Designing a minibinder for a Blastococcus ANTAR domain-containing protein

The binder covers a mostly helical surface of this ANTAR domain-containing protein from Blastococcus, running from a polar, arginine-rich stretch to a more hydrophobic patch edged by an aspartate. All structures and binding effects here are predictions from scoring modelled interfaces, not measurements.

Target: MVDPTGASEDEVAQLRRELGMVTRQAAHLERALASNRRIGVAVGIVMERHKVTADDAFGVLVKLSMERNEKLRDVAERIVGTGELPRPG

Starting binder, 90 residues: MSEKEVLEEAYEKFSDSFYKFYETGEGDSALDKAVKDILELIKEAFISPDDLIDFLKEQAKKNGIMDDPILKLNFKFHLKEFKKKLEKLA

The predicted pose of the binder on its target:
Amino acid sequence: MVDPTGASEDEVAQLRRELGMVTRQAAHLERALASNRRIGVAVGIVMERHKVTADDAFGVLVKLSMERNEKLRDVAERIVGTGELPRPG
Amino acid sequence: MSEKEVLEEAYEKFSDSFYKFYETGEGDSALDKAVKDILELIKEAFISPDDLIDFLKEQAKKNGIMDDPILKLNFKFHLKEFKKKLEKLA
Repeated sequence: MVDPTGASEDEVAQLRRELGMVTRQAAHLERALASNRRIGVAVGIVMERHKVTADDAFGVLVKLSMERNEKLRDVAERIVGTGELPRPG
Repeated sequence: MSEKEVLEEAYEKFSDSFYKFYETGEGDSALDKAVKDILELIKEAFISPDDLIDFLKEQAKKNGIMDDPILKLNFKFHLKEFKKKLEKLA
């Protein structure tokens, strides 16, 4: 039953659900962006070293991550930190 | 009514698998689970796979994924694998 002069219990529940979804998606994005800086640097290094597209460079990171059972950010940190890829030209 | 809620739930499951790929390196199993759960949701709600895919793309744009070049790349990869696995089960 909806009271036309105020929000119903159903409307409050719907708004809470929507707020929860938005909040959860924002938190996911924030965490991913924090990881992204290291991953993006690594993608850029691979792109320049091997003269490949961003898609191909990202695929290299994914392949290494799967082969080593390592988080994508950990693979990226190794590439950035060690320089094991060919030196920048 | 419930179609919108089903699509939103589907996006929640899809996005969880998407972000888990960043977190664990074992995102392929999370994607398999998401595909199965989402297929069940859209079958019960009589939602076409094409409408689902369009909704996922729309939601990713609204949620800022397309504004970052690395997230955009990961989304492209993840969606491609999602569609491939969905077609196998459908």

Binder helix 1 follows the target from R17 to I39 and also reaches V62 and L72, while helix 4 lies across target N36, I39, A54, D55 and F58. Mutations always refer to the binder. Each mutant is built on and compared with the reference, the best design so far, initially the starting binder.

1. E8Y/E23L is predicted to bind worse. Y8 rests against target M21 as the glutamate did, and L23 lies on target R31, which E23 only grazed. Removing acids near the target's arginines may cost more than the added hydrophobic contact repays.

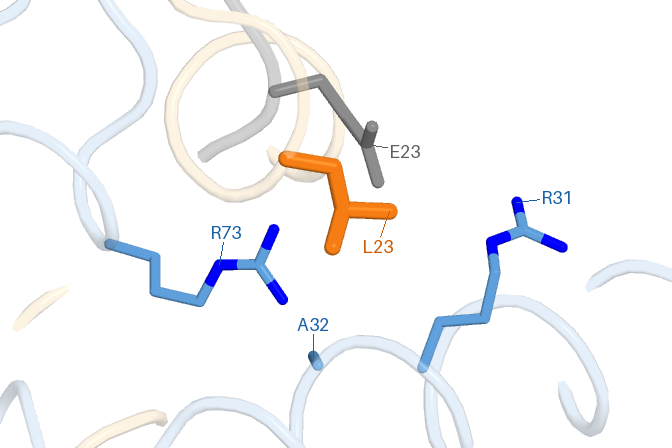
E23L near target R31 and A32, with the old side chain gray, the new one orange and target residues blue. In every panel, a dashed line is a polar contact in that particular model; a bond that most other predictions lack is treated as absent in the text.

2. N63G/L71E comes out behind in the prediction. N63 lay against target Q25 and L71 against target L33, but the mutant cannot be placed reliably. A charge facing a leucine is a plausible liability, as is glycine in a helix.

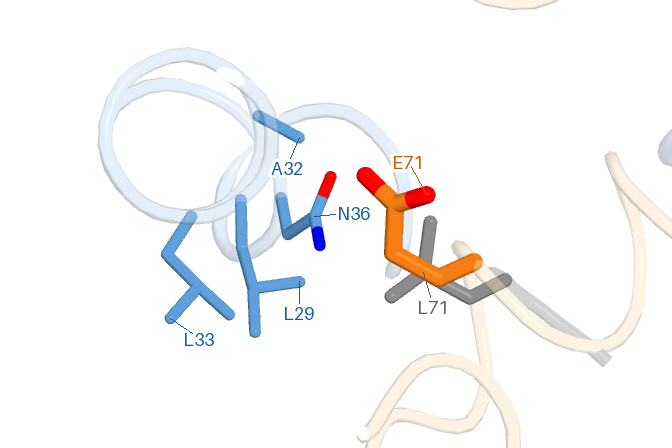
L71E with target L29, A32, L33 and N36.

3. Y19M/N74I is far inferior by the score. Y19 covered target H28, L29 and A32, and N74 met target F58. The mutant's binding mode is uncertain, so losing the broad aromatic ring is only one possible cause.

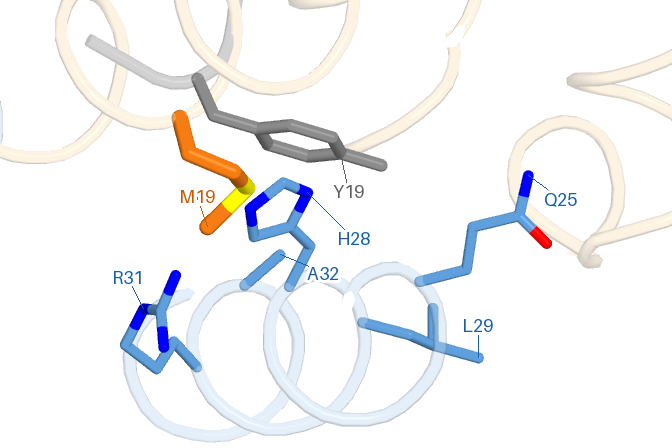
Y19M beside target H28, L29 and A32.

4. G64D/I70M is predicted to be harmful. Position 64 still only brushes target L29, M70 keeps the isoleucine's contacts with target N36, I39 and G40, and binder F21 gains a backbone hydrogen bond to target L72. These contacts do not explain the loss.

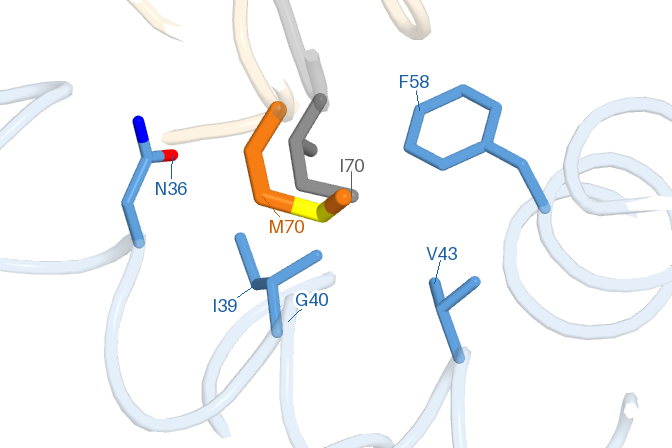
I70M with target N36, I39 and G40.

5. D16H/L71Y comes out behind in the prediction. D16 was at the fringe of target H28 and L71 against target L33; no dependable pose emerges for their replacements. Both mutants at 71 fare poorly, suggesting leucine suits it, though neither changes it alone.

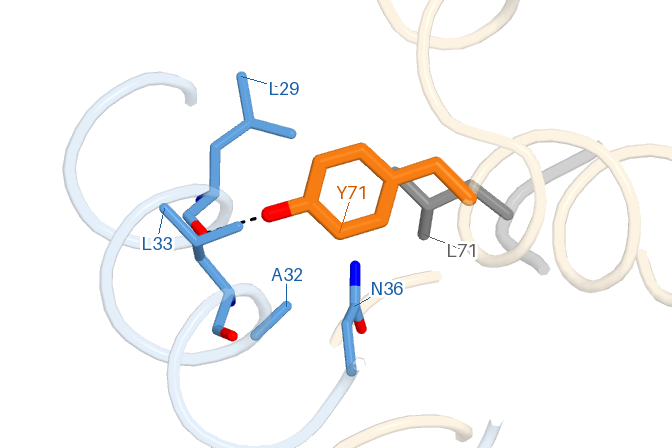
L71Y near target L29, L33 and N36.

6. F21V/I70V is predicted to bind better and becomes the reference. V21 gives up target V62 but stays against target L72, and their backbones form a hydrogen bond. V70 keeps target N36 and I39 while releasing G40. Smaller side chains may let the chains settle closer, although the gain belongs to the pair.

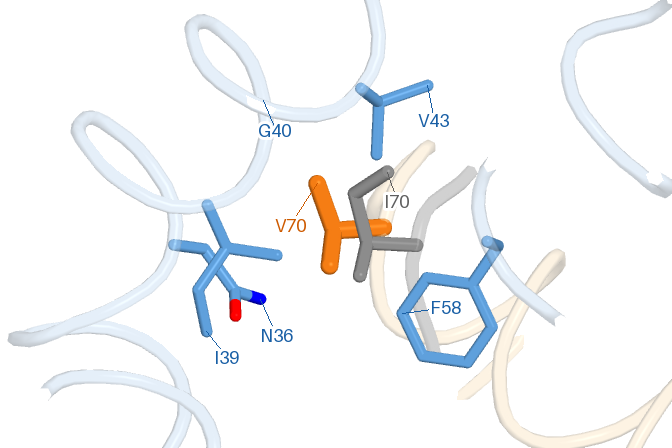
I70V with target N36, I39 and G40.

7. G64R/L73I falls far behind in the prediction. R64, like the glycine, hardly reaches target L29. I73 keeps target A54 and F58 but leaves D55, and binder K76 loses its salt bridge to that aspartate. Binder E5 gains a bridge to target R17, while E12 loses its hydrogen bond to target Q25. The β-branched isoleucine may fit this helical site poorly.

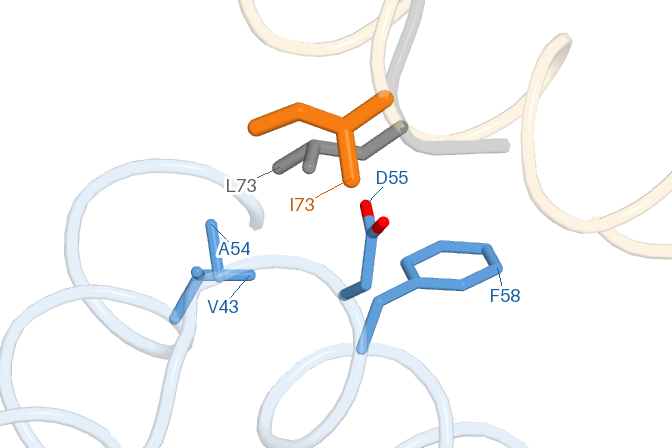
L73I among target V43, A54, D55 and F58.

8. Y19F/D68T is predicted to bind much worse. F19 retains target H28, L29 and A32. T68 still hydrogen-bonds to target N36 but no longer lies against it or L33, and the hydrogen bonds from binder Y22 to target N36 and binder E12 to target Q25 disappear. Either the missing hydroxyl or the altered loop could unsettle this polar network.

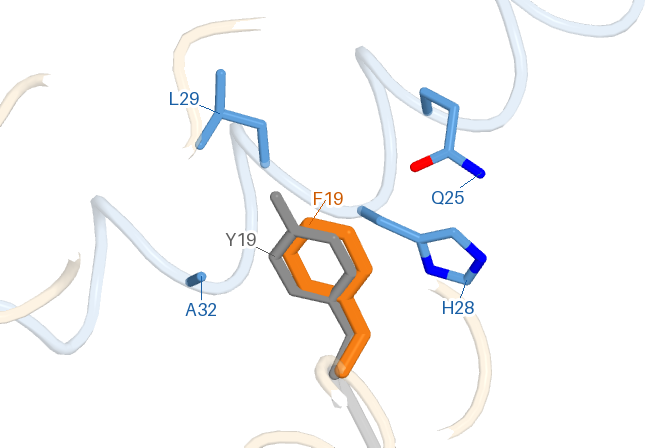
Y19F against target H28, L29 and A32.

9. V21F/F77I is markedly inferior by the score. V21 held target L72, and F77 spanned target F58, G59 and V62; the mutant has no trustworthy placement. Since the starting binder accommodates F21, suspicion falls more on losing the ring at 77.

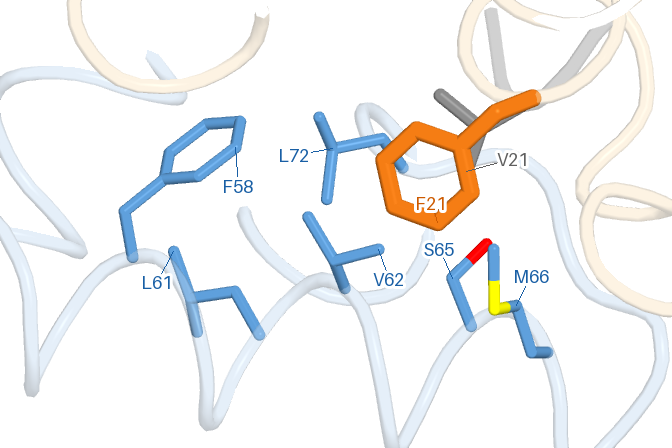
V21F laid onto the earlier design's pose, near target V62 and L72.

10. E8D/Y11H is predicted to be harmless but no help, so the reference stands. D8 keeps target M21 but trades a salt bridge with target R17 for an unfavorable approach to target E18. H11 only skims target Q25, where the tyrosine rested. Hydrogen bonds to target Q25 and H28 also go, so this end of the interface appears forgiving.

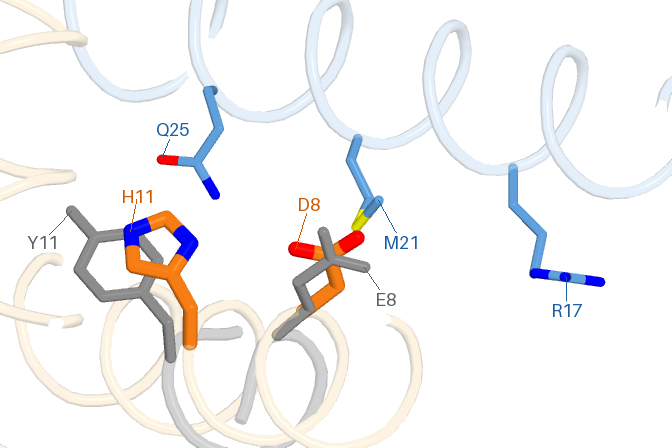
E8D and Y11H with target R17, M21 and Q25.

11. Y22E/N74L is predicted to be very harmful. Y22 lay across target A32, S35 and I39 and hydrogen-bonded to N36; E22 keeps only A32 and I39. L74 meets target F58 as the asparagine did, while binder V21 loses its hold on target L72. A carboxylate is probably a poor substitute for a ring on this partly hydrophobic surface.

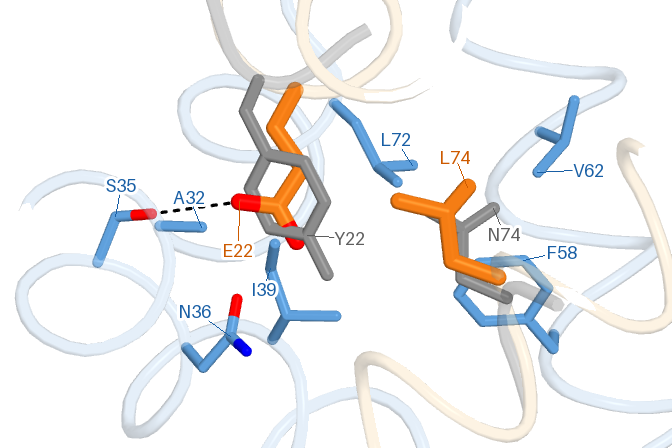
Y22E and N74L with target A32, S35, N36, I39 and F58.

12. E12M/K76R comes out ahead in the prediction and is the new reference. M12 exchanges a salt bridge to target R24 and a hydrogen bond to Q25 for close contact along target M21, R24 and Q25, and binder D16 takes over the bridge. R76 pairs with target D55, as the lysine did. Methionine may suit the aliphatic stems of those polar side chains, but neither mutation is tested alone.

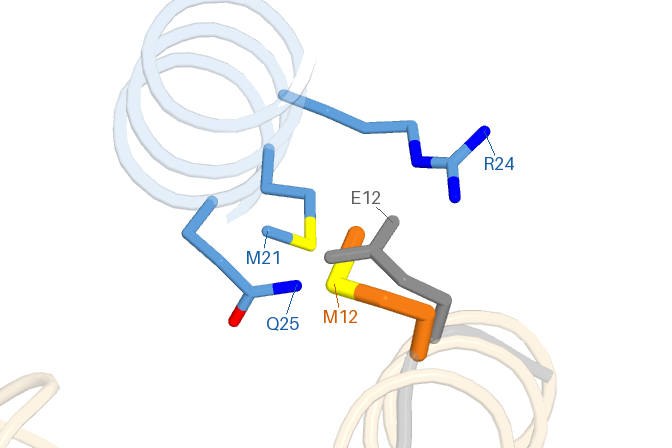
E12M against target M21, R24 and Q25.

13. K13I/F77Y is level by the score and is not kept. Neither residue at 13 engages the target steadily. Y77 covers target F58, G59 and V62 just as phenylalanine does, suggesting that the ring matters and a hydroxyl is tolerated.

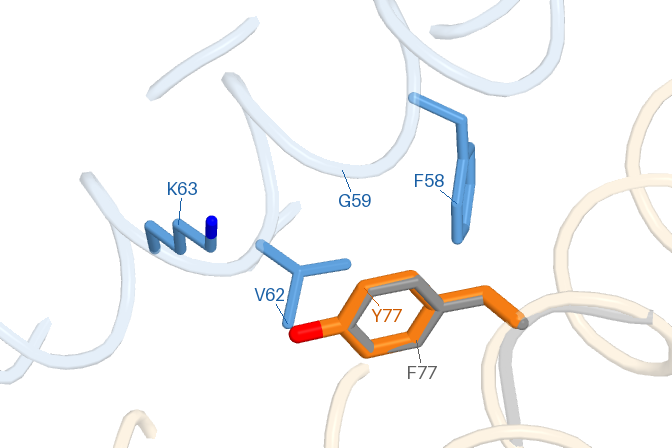
F77Y over target F58, G59 and V62.

14. Y19M/E23D is predicted to bind far worse. D23 preserves the salt bridge that E23 makes with target R31. M19 keeps target H28 and A32 but misses L29; binder S15 loses its hydrogen bond to target Q25, and binder Y22 loses contact with target S35 and N36. As in mutant 3, methionine seems an inadequate replacement for the ring.

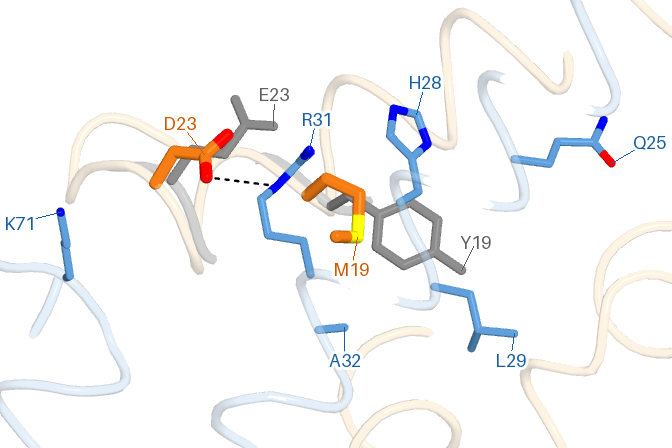
Y19M and E23D with target H28, L29, R31 and A32.

15. Y19H/F77V comes out far behind in the prediction. H19 retains only target H28, abandoning L29 and A32. V77 touches target D55 and F58 but no longer G59 or V62. Both smaller side chains leave nonpolar surface uncovered, a likely source of the loss.

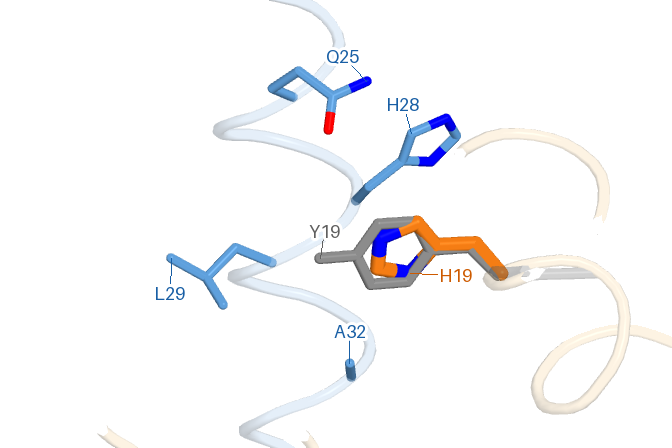
Y19H beside target H28, L29 and A32.

16. Y11W/P69F is predicted to bind about equally well and is not adopted. W11 rests on target Q25, which Y11 now only grazes, and F69 reaches target A54, whereas the proline had no steady partner. Extra contact at these margins apparently adds little.

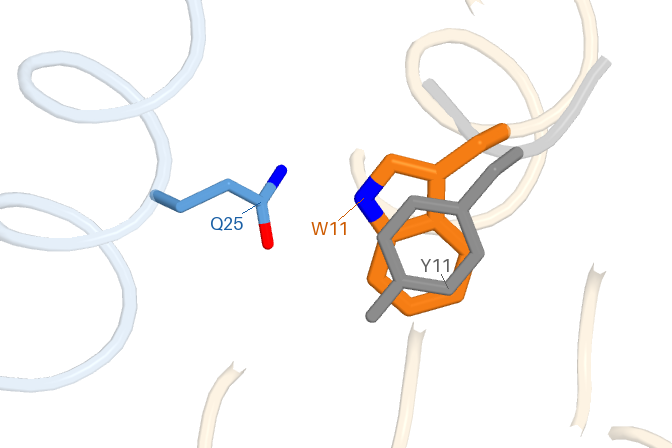
Y11W next to target Q25.

17. L73R/R76K is predicted to be strongly harmful. R73 keeps target A54, D55 and F58 and forms a salt bridge with D55, but loses V43. K76, which bridged to target D55 in earlier designs, has no lasting contact. Moving the bridge to 73 seems poor compensation for putting a charge in a hydrophobic site.

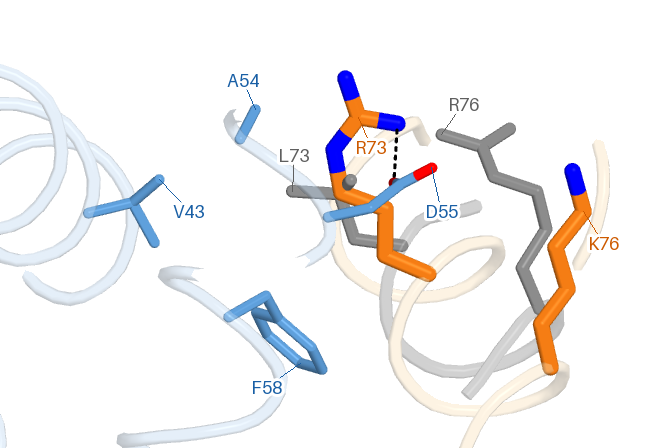
L73R and R76K with target V43, A54, D55 and F58.

The best design overall is mutant 12, which carries E12M/F21V/I70V/K76R. It is predicted to bind far better than the starting binder, and its interface is modelled with confidence.

Final binder: MSEKEVLEEAYMKFSDSFYKVYETGEGDSALDKAVKDILELIKEAFISPDDLIDFLKEQAKKNGIMDDPVLKLNFRFHLKEFKKKLEKLA

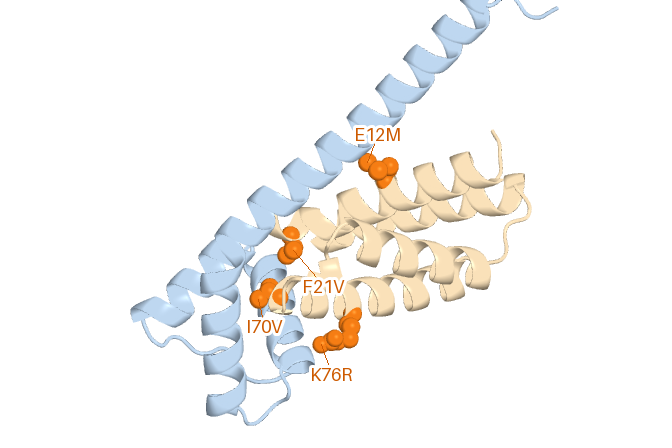
The final complex, with the target pale blue, the binder pale orange and side chains that differ from the start as orange spheres.

Because the mutations come in pairs, preferences at single positions are inferences. The predictions favor an aromatic core: binder Y19 over target H28, L29 and A32, Y22 across target A32, S35, N36 and I39, and phenylalanine or tyrosine at 77 over target F58, G59 and V62. Around it they favor leucine at 73 against target V43, A54 and F58, compact valines at 21 and 70 by target L72 and I39 respectively, and methionine at 12 along target M21, R24 and Q25.

Polar partners complete the favored interface: binder D16 and E23 for target R24 and R31, R76 for target D55, and D68 for target N36. Positions 11, 13 and 69 look tolerant. The predictions argue against any tested replacement of Y19, even phenylalanine, against small aliphatic residues at 77, and against charges at 22, 71 or 73. Mutants replacing G64 or N74 also score worse, though their partner mutations may be responsible.